# A minibinder against the tryptophan face of a bacterial HNH endonuclease

A tryptophan on a target helix is the most distinctive residue of this site on a bacterial HNH endonuclease. Around it lie a loop bearing leucine, isoleucine and tyrosine, strand residues that offer lysines and hydrogen-bonding groups, and the C-terminal end of the chain. All structures and binding outcomes described here come from computational prediction, not from measurement.

Target sequence: MSKSRSRGSRGDGGSWSEAEKAAVWRKGDIIAGHDPRIWRSDKCGSKIKWDQYGTLGIYGWEIDHIKPVSRGGGDELSNLQPLHWSNNRSKGDDYPHWRCAS

Starting minibinder, 91 residues: QLSLLSIIAMQQHRFPKGGLPSKKLERMVDEAIKNMTLKEARKNLRIVEKMLEKAEKEDLDAITDEQERKAVIRIREFLKSVIAKLKKKLQ

This is the structural model for those sequences.
Amino acid sequence: MSKSRSRGSRGDGGSWSEAEKAAVWRKGDIIAGHDPRIWRSDKCGSKIKWDQYGTLGIYGWEIDHIKPVSRGGGDELSNLQPLHWSNNRSKGDDYPHWRCAS
Amino acid sequence: QLSLLSIIAMQQHRFPKGGLPSKKLERMVDEAIKNMTLKEARKNLRIVEKMLEKAEKEDLDAITDEQERKAVIRIREFLKSVIAKLKKKLQ
Repeated sequence: MSKSRSRGSRGDGGSWSEAEKAAVWRKGDIIAGHDPRIWRSDKCGSKIKWDQYGTLGIYGWEIDHIKPVSRGGGDELSNLQPLHWSNNRSKGDDYPHWRCAS
Repeated sequence: QLSLLSIIAMQQHRFPKGGLPSKKLERMVDEAIKNMTLKEARKNLRIVEKMLEKAEKEDLDAITDEQERKAVIRIREFLKSVIAKLKKKLQ
């Protein structure tokens, strides 16, 4: 059977387009004094760096389903946010309440 | 109960103002490694080595905030310590 869906992928396990990644990136908070094309902050206040998408780097980030796929969440932009990889792991499939990495 | 990657995440997101490993964090790392199989230890070693590689590519001179720069240095040293412990388990 098919393998389980990877963290940070589309609901069907597919990859996001560059346009979709950029749209989700723009939902990240702007950081005063930093170039918003390179740097943003996720909902937990963690710095994320555009070119570290999909990595476990210090500023690595993933696209998160606010309402998790396992709970019926879809791929619409309103249900997506950028999260630092550690915050995404802390969230897991928790919804609507979840904890940032401490 | 906590995975090694979860423990590493806790270190990365403890405050910019110091974000140091505590004795408690060190004990958590030791316990996580003790509880791994050798297969898990080999997998985690590869992952943490890649994490360190990426952390070492950060340009410290480009980080203008001193507390952030110090945090990056501490993360690198912490990752080196974890790698050393995983290698010791695999010896």

Helix 1 of the binder lies against the target's W85, S86 and R89 and reaches its C-terminus. Helix 3 covers the target loop from T55 to I58, while helix 4 meets the target's I58, Y59 and K47. Each mutant is made from, and compared with, the best design so far, called the parent.

## Helix 4 and the target's K47 and Y59

I63V/E68W changes a binder loop residue and a position in helix 4. In the parent, I63 only grazes the target's Y59, whereas E68 hydrogen-bonds to that tyrosine and lies along the target's K47, forming a salt bridge. The calculation strongly disfavors the mutant. It yields no reliable binding pose, so new contacts cannot be assigned. Loss of the carboxylate is a plausible cause, since tryptophan is bulky and has no charge to pair with lysine, but I63V may contribute.

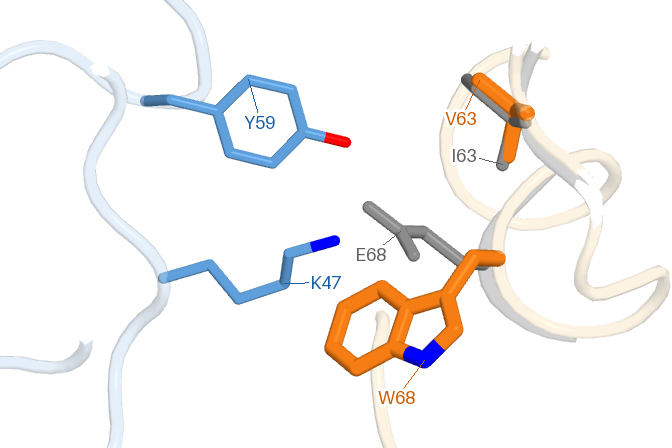
E68W and I63V are overlaid on the parent's pose near target K47 and Y59, with old side chains in gray, new ones in orange and target residues in blue. Dashes in these pictures mark polar contacts in a single prediction; the text counts only contacts that most of the models share.

M10E/E68L replaces the same salt-bridging glutamate with leucine and puts an acid in helix 1, where M10 brushes the target's S102. This pair is expected to hurt badly, and the binder's placement becomes uncertain. Leucine could in principle rest on the aliphatic stem of the target's K47, but it can neither pair with the charge nor accept a hydrogen bond from Y59. The effect of M10E cannot be separated out.

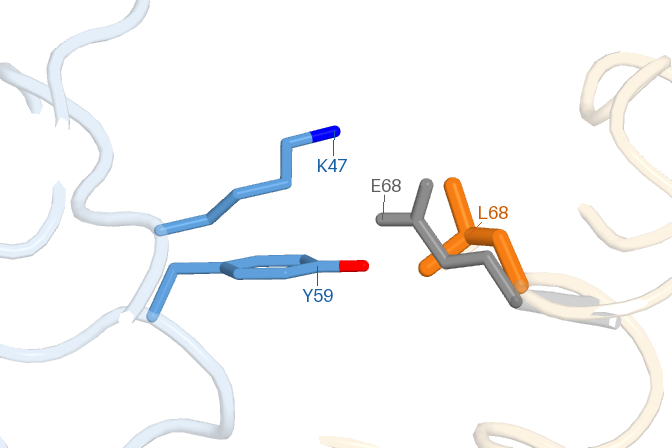
E68L is superimposed on the parent's pose beside target K47 and Y59.

E68D/I75V removes one carbon each from E68, the partner of target K47 and Y59, and from I75, which rests on target I58. The result is heavily disfavored by the calculation, with no dependable model of the complex. Keeping a negative charge is not enough in this combination. Aspartate may fall short of its partners, valine may cover the target's I58 less well, or both.

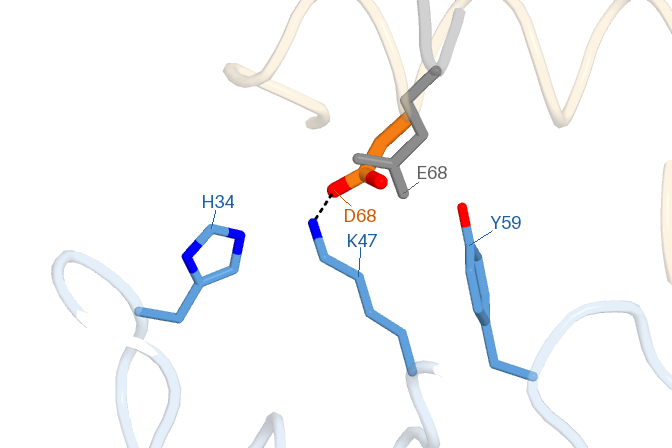
E68D is shown with target H34, K47 and Y59.

## Helices 1 and 3 around the target's W85 and L56

A9I/Q12M adds hydrophobic surface to helix 1. The parent's A9 sits against the target's W85 and S86, and its Q12 also leans on W85. The mutations are expected to hurt, and their contacts cannot be read with confidence. An alanine that already touches the target may have little spare room around it, so a branched isoleucine could push the helix away. Losing the glutamine amide might matter too.

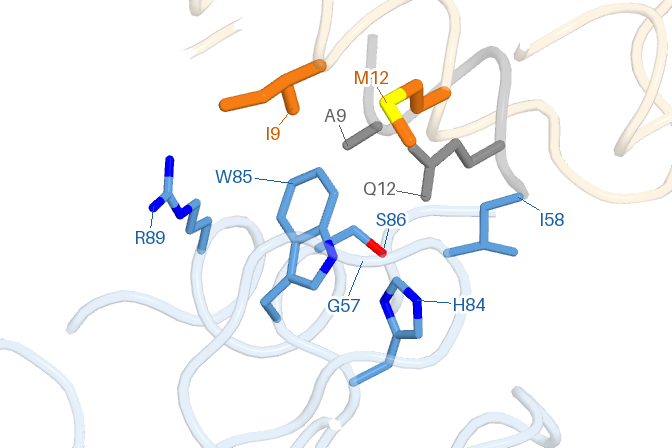
A9I and Q12M appear among target G57, I58, H84, W85, S86 and R89.

R14S/I47W alters binder residues at the margins: R14 in helix 1 makes glancing contact with target S102, as I47 in helix 3 does with target L56. The calculation disfavors this mutant and settles on no trustworthy pose. Such light contacts in the parent do not explain the result, although a tryptophan may be hard to accommodate beside the target loop.

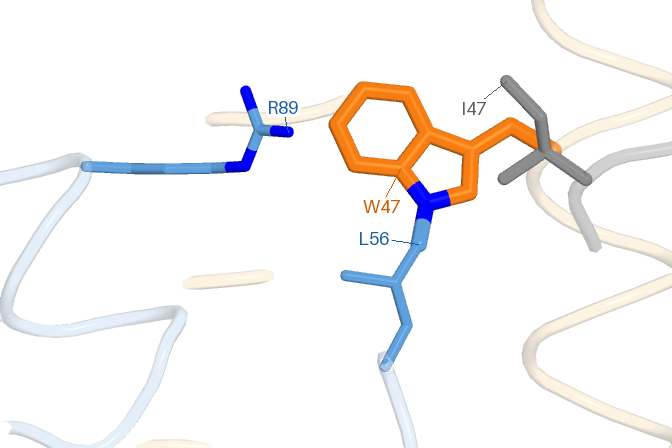
I47W is drawn with target L56 and R89.

A9Y/Q12M puts tyrosine in place of the alanine facing target W85 and S86, again with methionine replacing the glutamine on W85. A large penalty is expected, and no bound arrangement is well supported. Because Q12M is shared with A9I/Q12M, the comparison isolates binder position 9: in that background, tyrosine fares worse than isoleucine. This suggests that crowding grows with the size of the side chain.

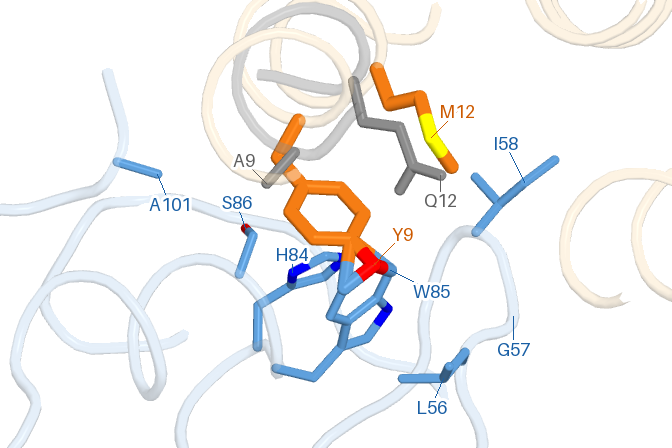
A9Y and Q12M are shown with target L56, G57, I58, H84, W85, S86 and A101.

A9W/Q12N revisits the same binder residues on the target's W85, giving position 9 the largest side chain and position 12 a shorter amide. It is strongly disfavored by the calculation. The pose is too uncertain to interpret, but the outcome fits a shortage of space at position 9. Since Q12 changes only alongside a larger residue there, its own preferences remain unclear.

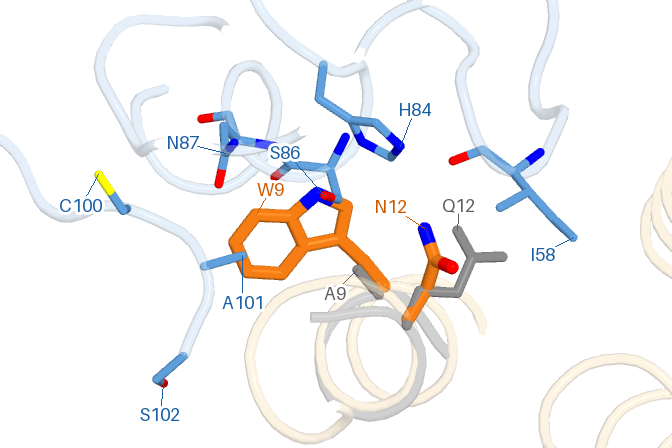
A9W and Q12N are placed on the parent's pose with target I58, H84, S86, N87, C100, A101 and S102.

## The target's I58 loop and neighboring lysines

A55Y/E58T acts on helix 3 and the loop after it. The binder's A55 lies against target I58, while its E58 forms a salt bridge with target K49, hydrogen-bonds to Q52 and rests on Y59. The pair is expected to hurt, and it leaves the binding geometry unresolved. Tyrosine may be too large for the space the alanine occupies, and threonine lacks both the reach and the charge of glutamate.

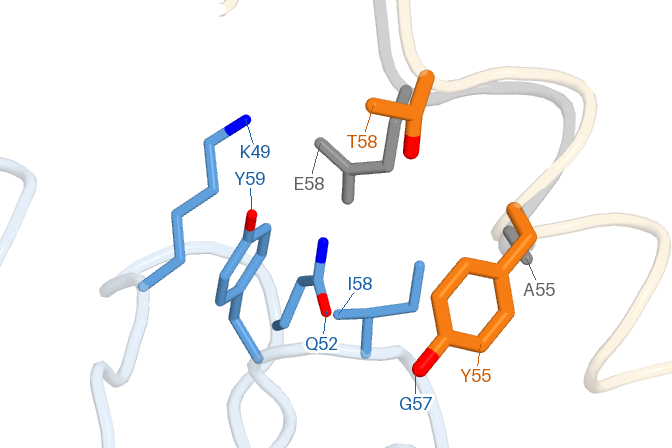
A55Y and E58T are overlaid on the parent's pose among target K49, Q52, G57, I58 and Y59.

In M51R/E68M, arginine replaces the helix 3 methionine that spans target L56 and W85, and methionine replaces the glutamate engaging target K47 and Y59. The calculation disfavors this by a wide margin and cannot place the binder reliably. Either mutation could be responsible: one brings a charge onto a hydrophobic patch, and the other takes a charge away from a complementary partner.

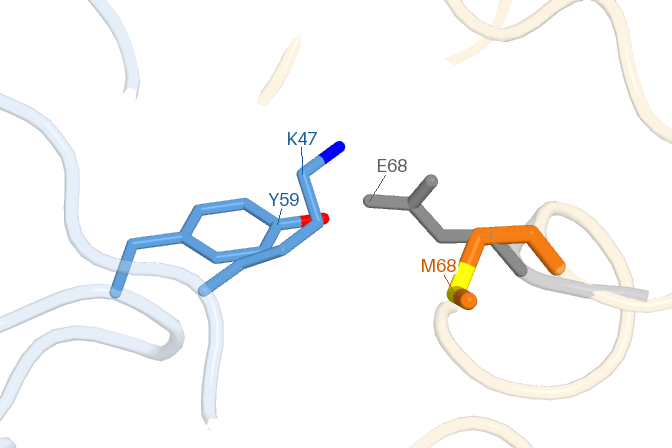
E68M is set on the parent's pose next to target K47 and Y59.

E58K/E68I exchanges the binder's acids that pair with target K49 and K47, respectively. These mutations are expected to hurt severely, and no credible pose emerges. A likely reason is that lysine now faces a like charge while isoleucine offers no polar group. Every replacement of E68 belongs to a strongly disfavored mutant, which points to its importance, although each comes with a second mutation.

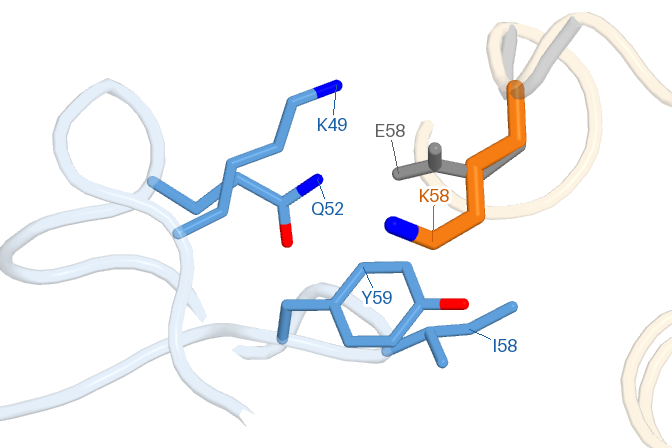
E58K is superimposed on the parent's pose with target K49, Q52, I58 and Y59.

## Helix 1 and the polar patch at the target's S46

L5P/H13N changes L5, which lies against the target's R89, and H13, which hydrogen-bonds to target S46 and touches A101. The mutant is sharply disfavored by the calculation, and its contacts are undetermined. Proline lacks a backbone amide hydrogen and may disturb helix 1. Asparagine can form hydrogen bonds but may be too short to make them here.

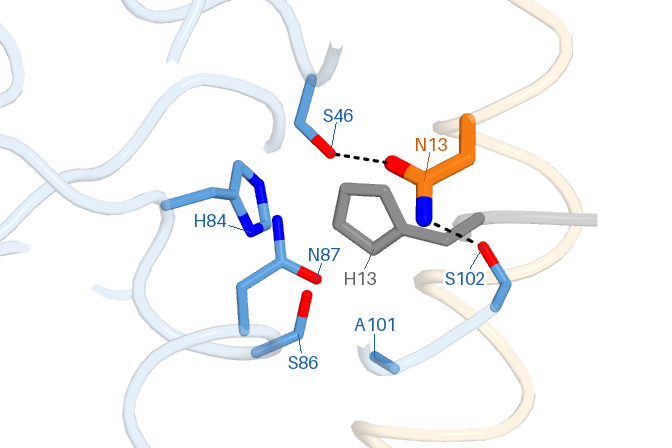
H13N is shown with target S46, H84, S86, N87, A101 and S102.

A9G/H13Q removes the methyl group facing target W85 and S86 and substitutes glutamine for the histidine at target S46 and A101. The calculation strongly favors this mutant, which becomes the parent. Q13 keeps the hydrogen bond to the target's S46, adds others to H84 and S86, and fits against A101 and S102. G9 only skims the target's W85, S86 and A101. Elsewhere, the salt bridge from binder E58 to target K49 is lost.

Glutamine's flexible amide can donate and accept hydrogen bonds at once, which seems well suited to this cluster of serines and histidine. Glycine usually costs helix stability, but here it may give the helix room to settle, in keeping with the results for bulky residues at position 9. Neither mutation is tested alone, so the credit belongs to the pair.

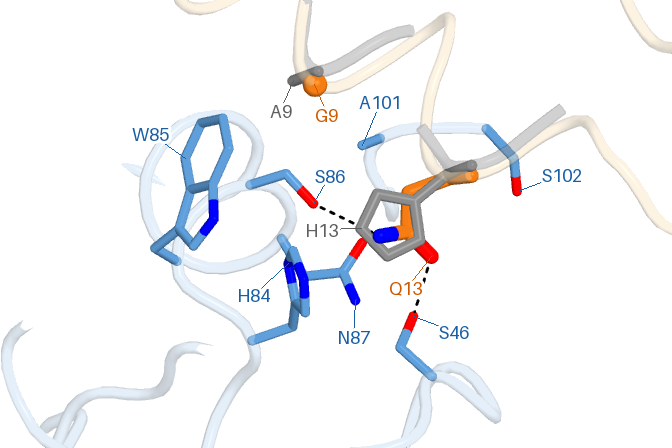
H13Q and A9G appear with target S46, H84, W85, S86, N87, A101 and S102.

## The hydrophobic contacts and the rim at the target's R89 and S102

R14S/M51L is made on the parent carrying A9G/H13Q. Here R14 rests against target S102 and hydrogen-bonds to its backbone, and M51 still spans target L56 and W85. The mutations are expected to hurt greatly, with no reliable pose to inspect. Leucine is hydrophobic too, but its branched shape may not fit where the longer, flexible methionine does. R14S, present in an earlier disfavored mutant, could share the blame.

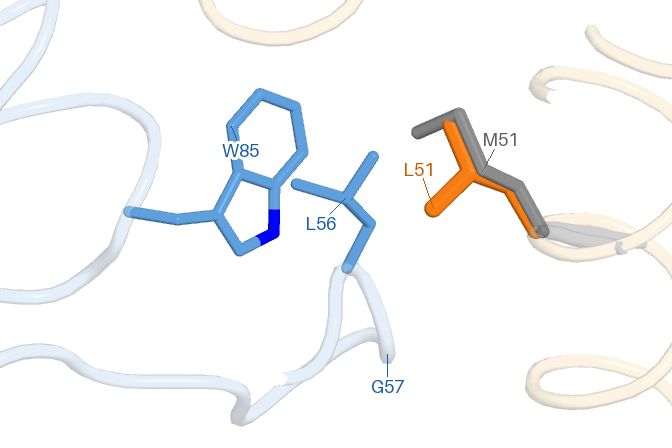
M51L is overlaid on the parent's pose beside target L56, G57 and W85.

L5Q/V72F puts a polar residue in place of the leucine on target R89 and an aromatic one in place of the helix 4 valine on target I58. The calculation heavily disfavors the combination and leaves its placement in doubt. Phenylalanine may crowd a target residue already flanked by the binder's A55 and I75, and glutamine may be a poorer match for the aliphatic part of the arginine.

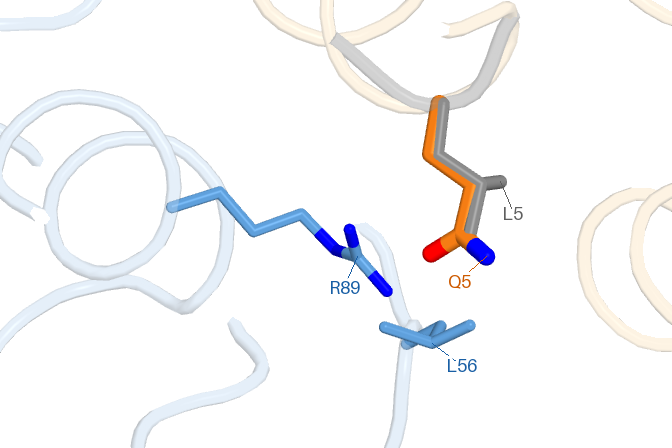
L5Q is placed on the parent's pose near target L56 and R89.

L5I/R14N swaps the leucine on target R89 for its isomer and replaces the arginine bonded to the backbone of target S102. This pair is expected to help, and it is carried forward into the parent. I5 now contacts the target's W85 as well as R89. N14 hardly reaches target S102, but the binder's loop residue K17 gains a hydrogen bond to it. Isoleucine's branching may improve the fit against the tryptophan while K17 compensates for the arginine, though the two contributions are not separated.

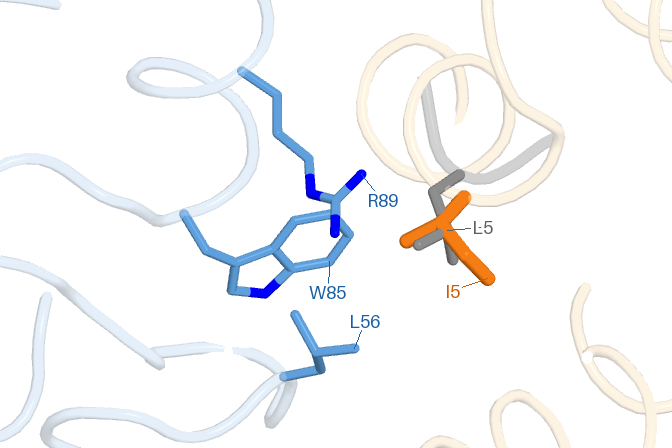
L5I is drawn with target L56, W85 and R89.

I5V/K54F trims the isoleucine on target W85 and R89 and replaces the helix 3 lysine lying over target T55 and G57. The mutant is disfavored by the calculation. V5 and F54 keep the same partners as their predecessors, but the hydrogen bond from binder K17 to target S102 disappears. The local contacts therefore explain little. Valine may fill the space less fully, or the ring may shift the binder on the target loop.

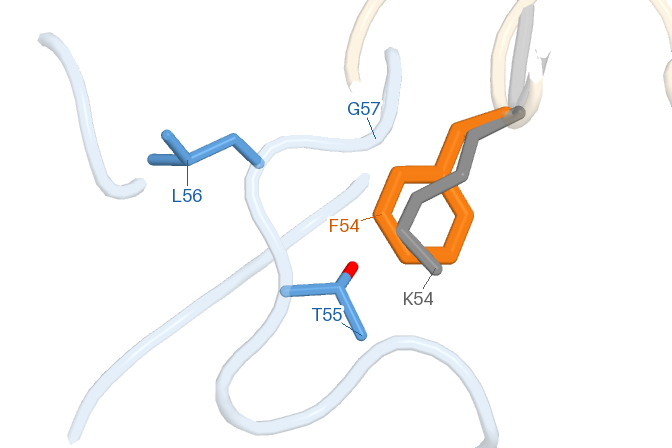
K54F is shown against target T55, L56 and G57.

S6D/M10L changes lightly engaged residues of helix 1: S6 just reaches target R89, and M10 grazes target A101 and S102. These mutations are expected to hurt, so the parent stays. D6 forms a salt bridge with the target's R89 and L10 settles on its A101, yet binder K17 again loses its hydrogen bond to S102. The new contacts may draw the helix into a less suitable position, and an exposed salt bridge often gains little over contact with water.

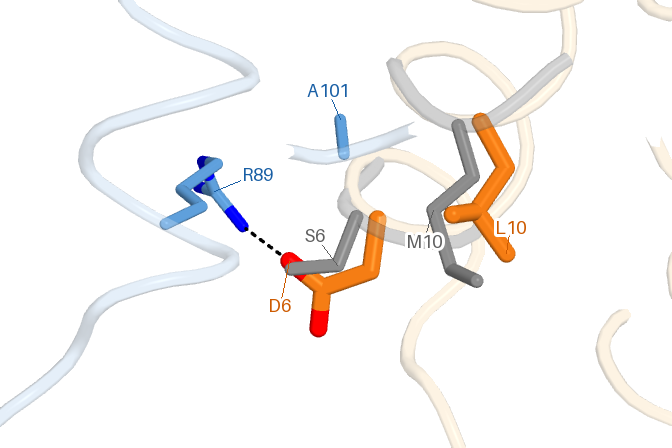
M10L and S6D appear with target R89 and A101.

## The interface as a whole

The best design of the series carries L5I/A9G/H13Q/R14N. The calculation strongly favors it over the starting design and models its interface with confidence.

Final sequence: QLSLISIIGMQQQNFPKGGLPSKKLERMVDEAIKNMTLKEARKNLRIVEKMLEKAEKEDLDAITDEQERKAVIRIREFLKSVIAKLKKKLQ

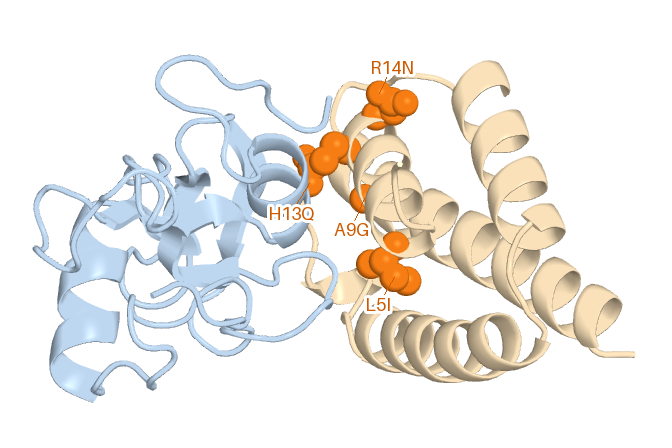
The whole final complex shows the target in pale blue and the binder in pale orange, with side chains that differ from the start as orange spheres.

Because mutations come in pairs, preferences at single positions are mostly inferences. On binder helix 1, the predictions favor isoleucine at position 5 against target W85 and R89, and glycine at 9 together with glutamine at 13, which hydrogen-bonds to target S46, H84 and S86. Position 14 need not be arginine, as asparagine is accommodated and binder K17 can engage target S102.

Across the target loop, the favored design keeps a flexible hydrophobic M51 on target L56 and W85, K54 over T55 and G57, and the aliphatic A55, V72 and I75 around I58. At the polar edge it keeps E58 for target Q52 and Y59 and, with the most consistent support, a full-length glutamate at 68 for target K47 and Y59.

The predictions argue against bulk at binder position 9, aromatic rings crowding the target's I58 loop, proline in helix 1, charge or branching at position 51, and shortening or neutralizing E68. They favor a close fit around the target's W85 and I58, bordered by polar side chains long enough to reach their partners.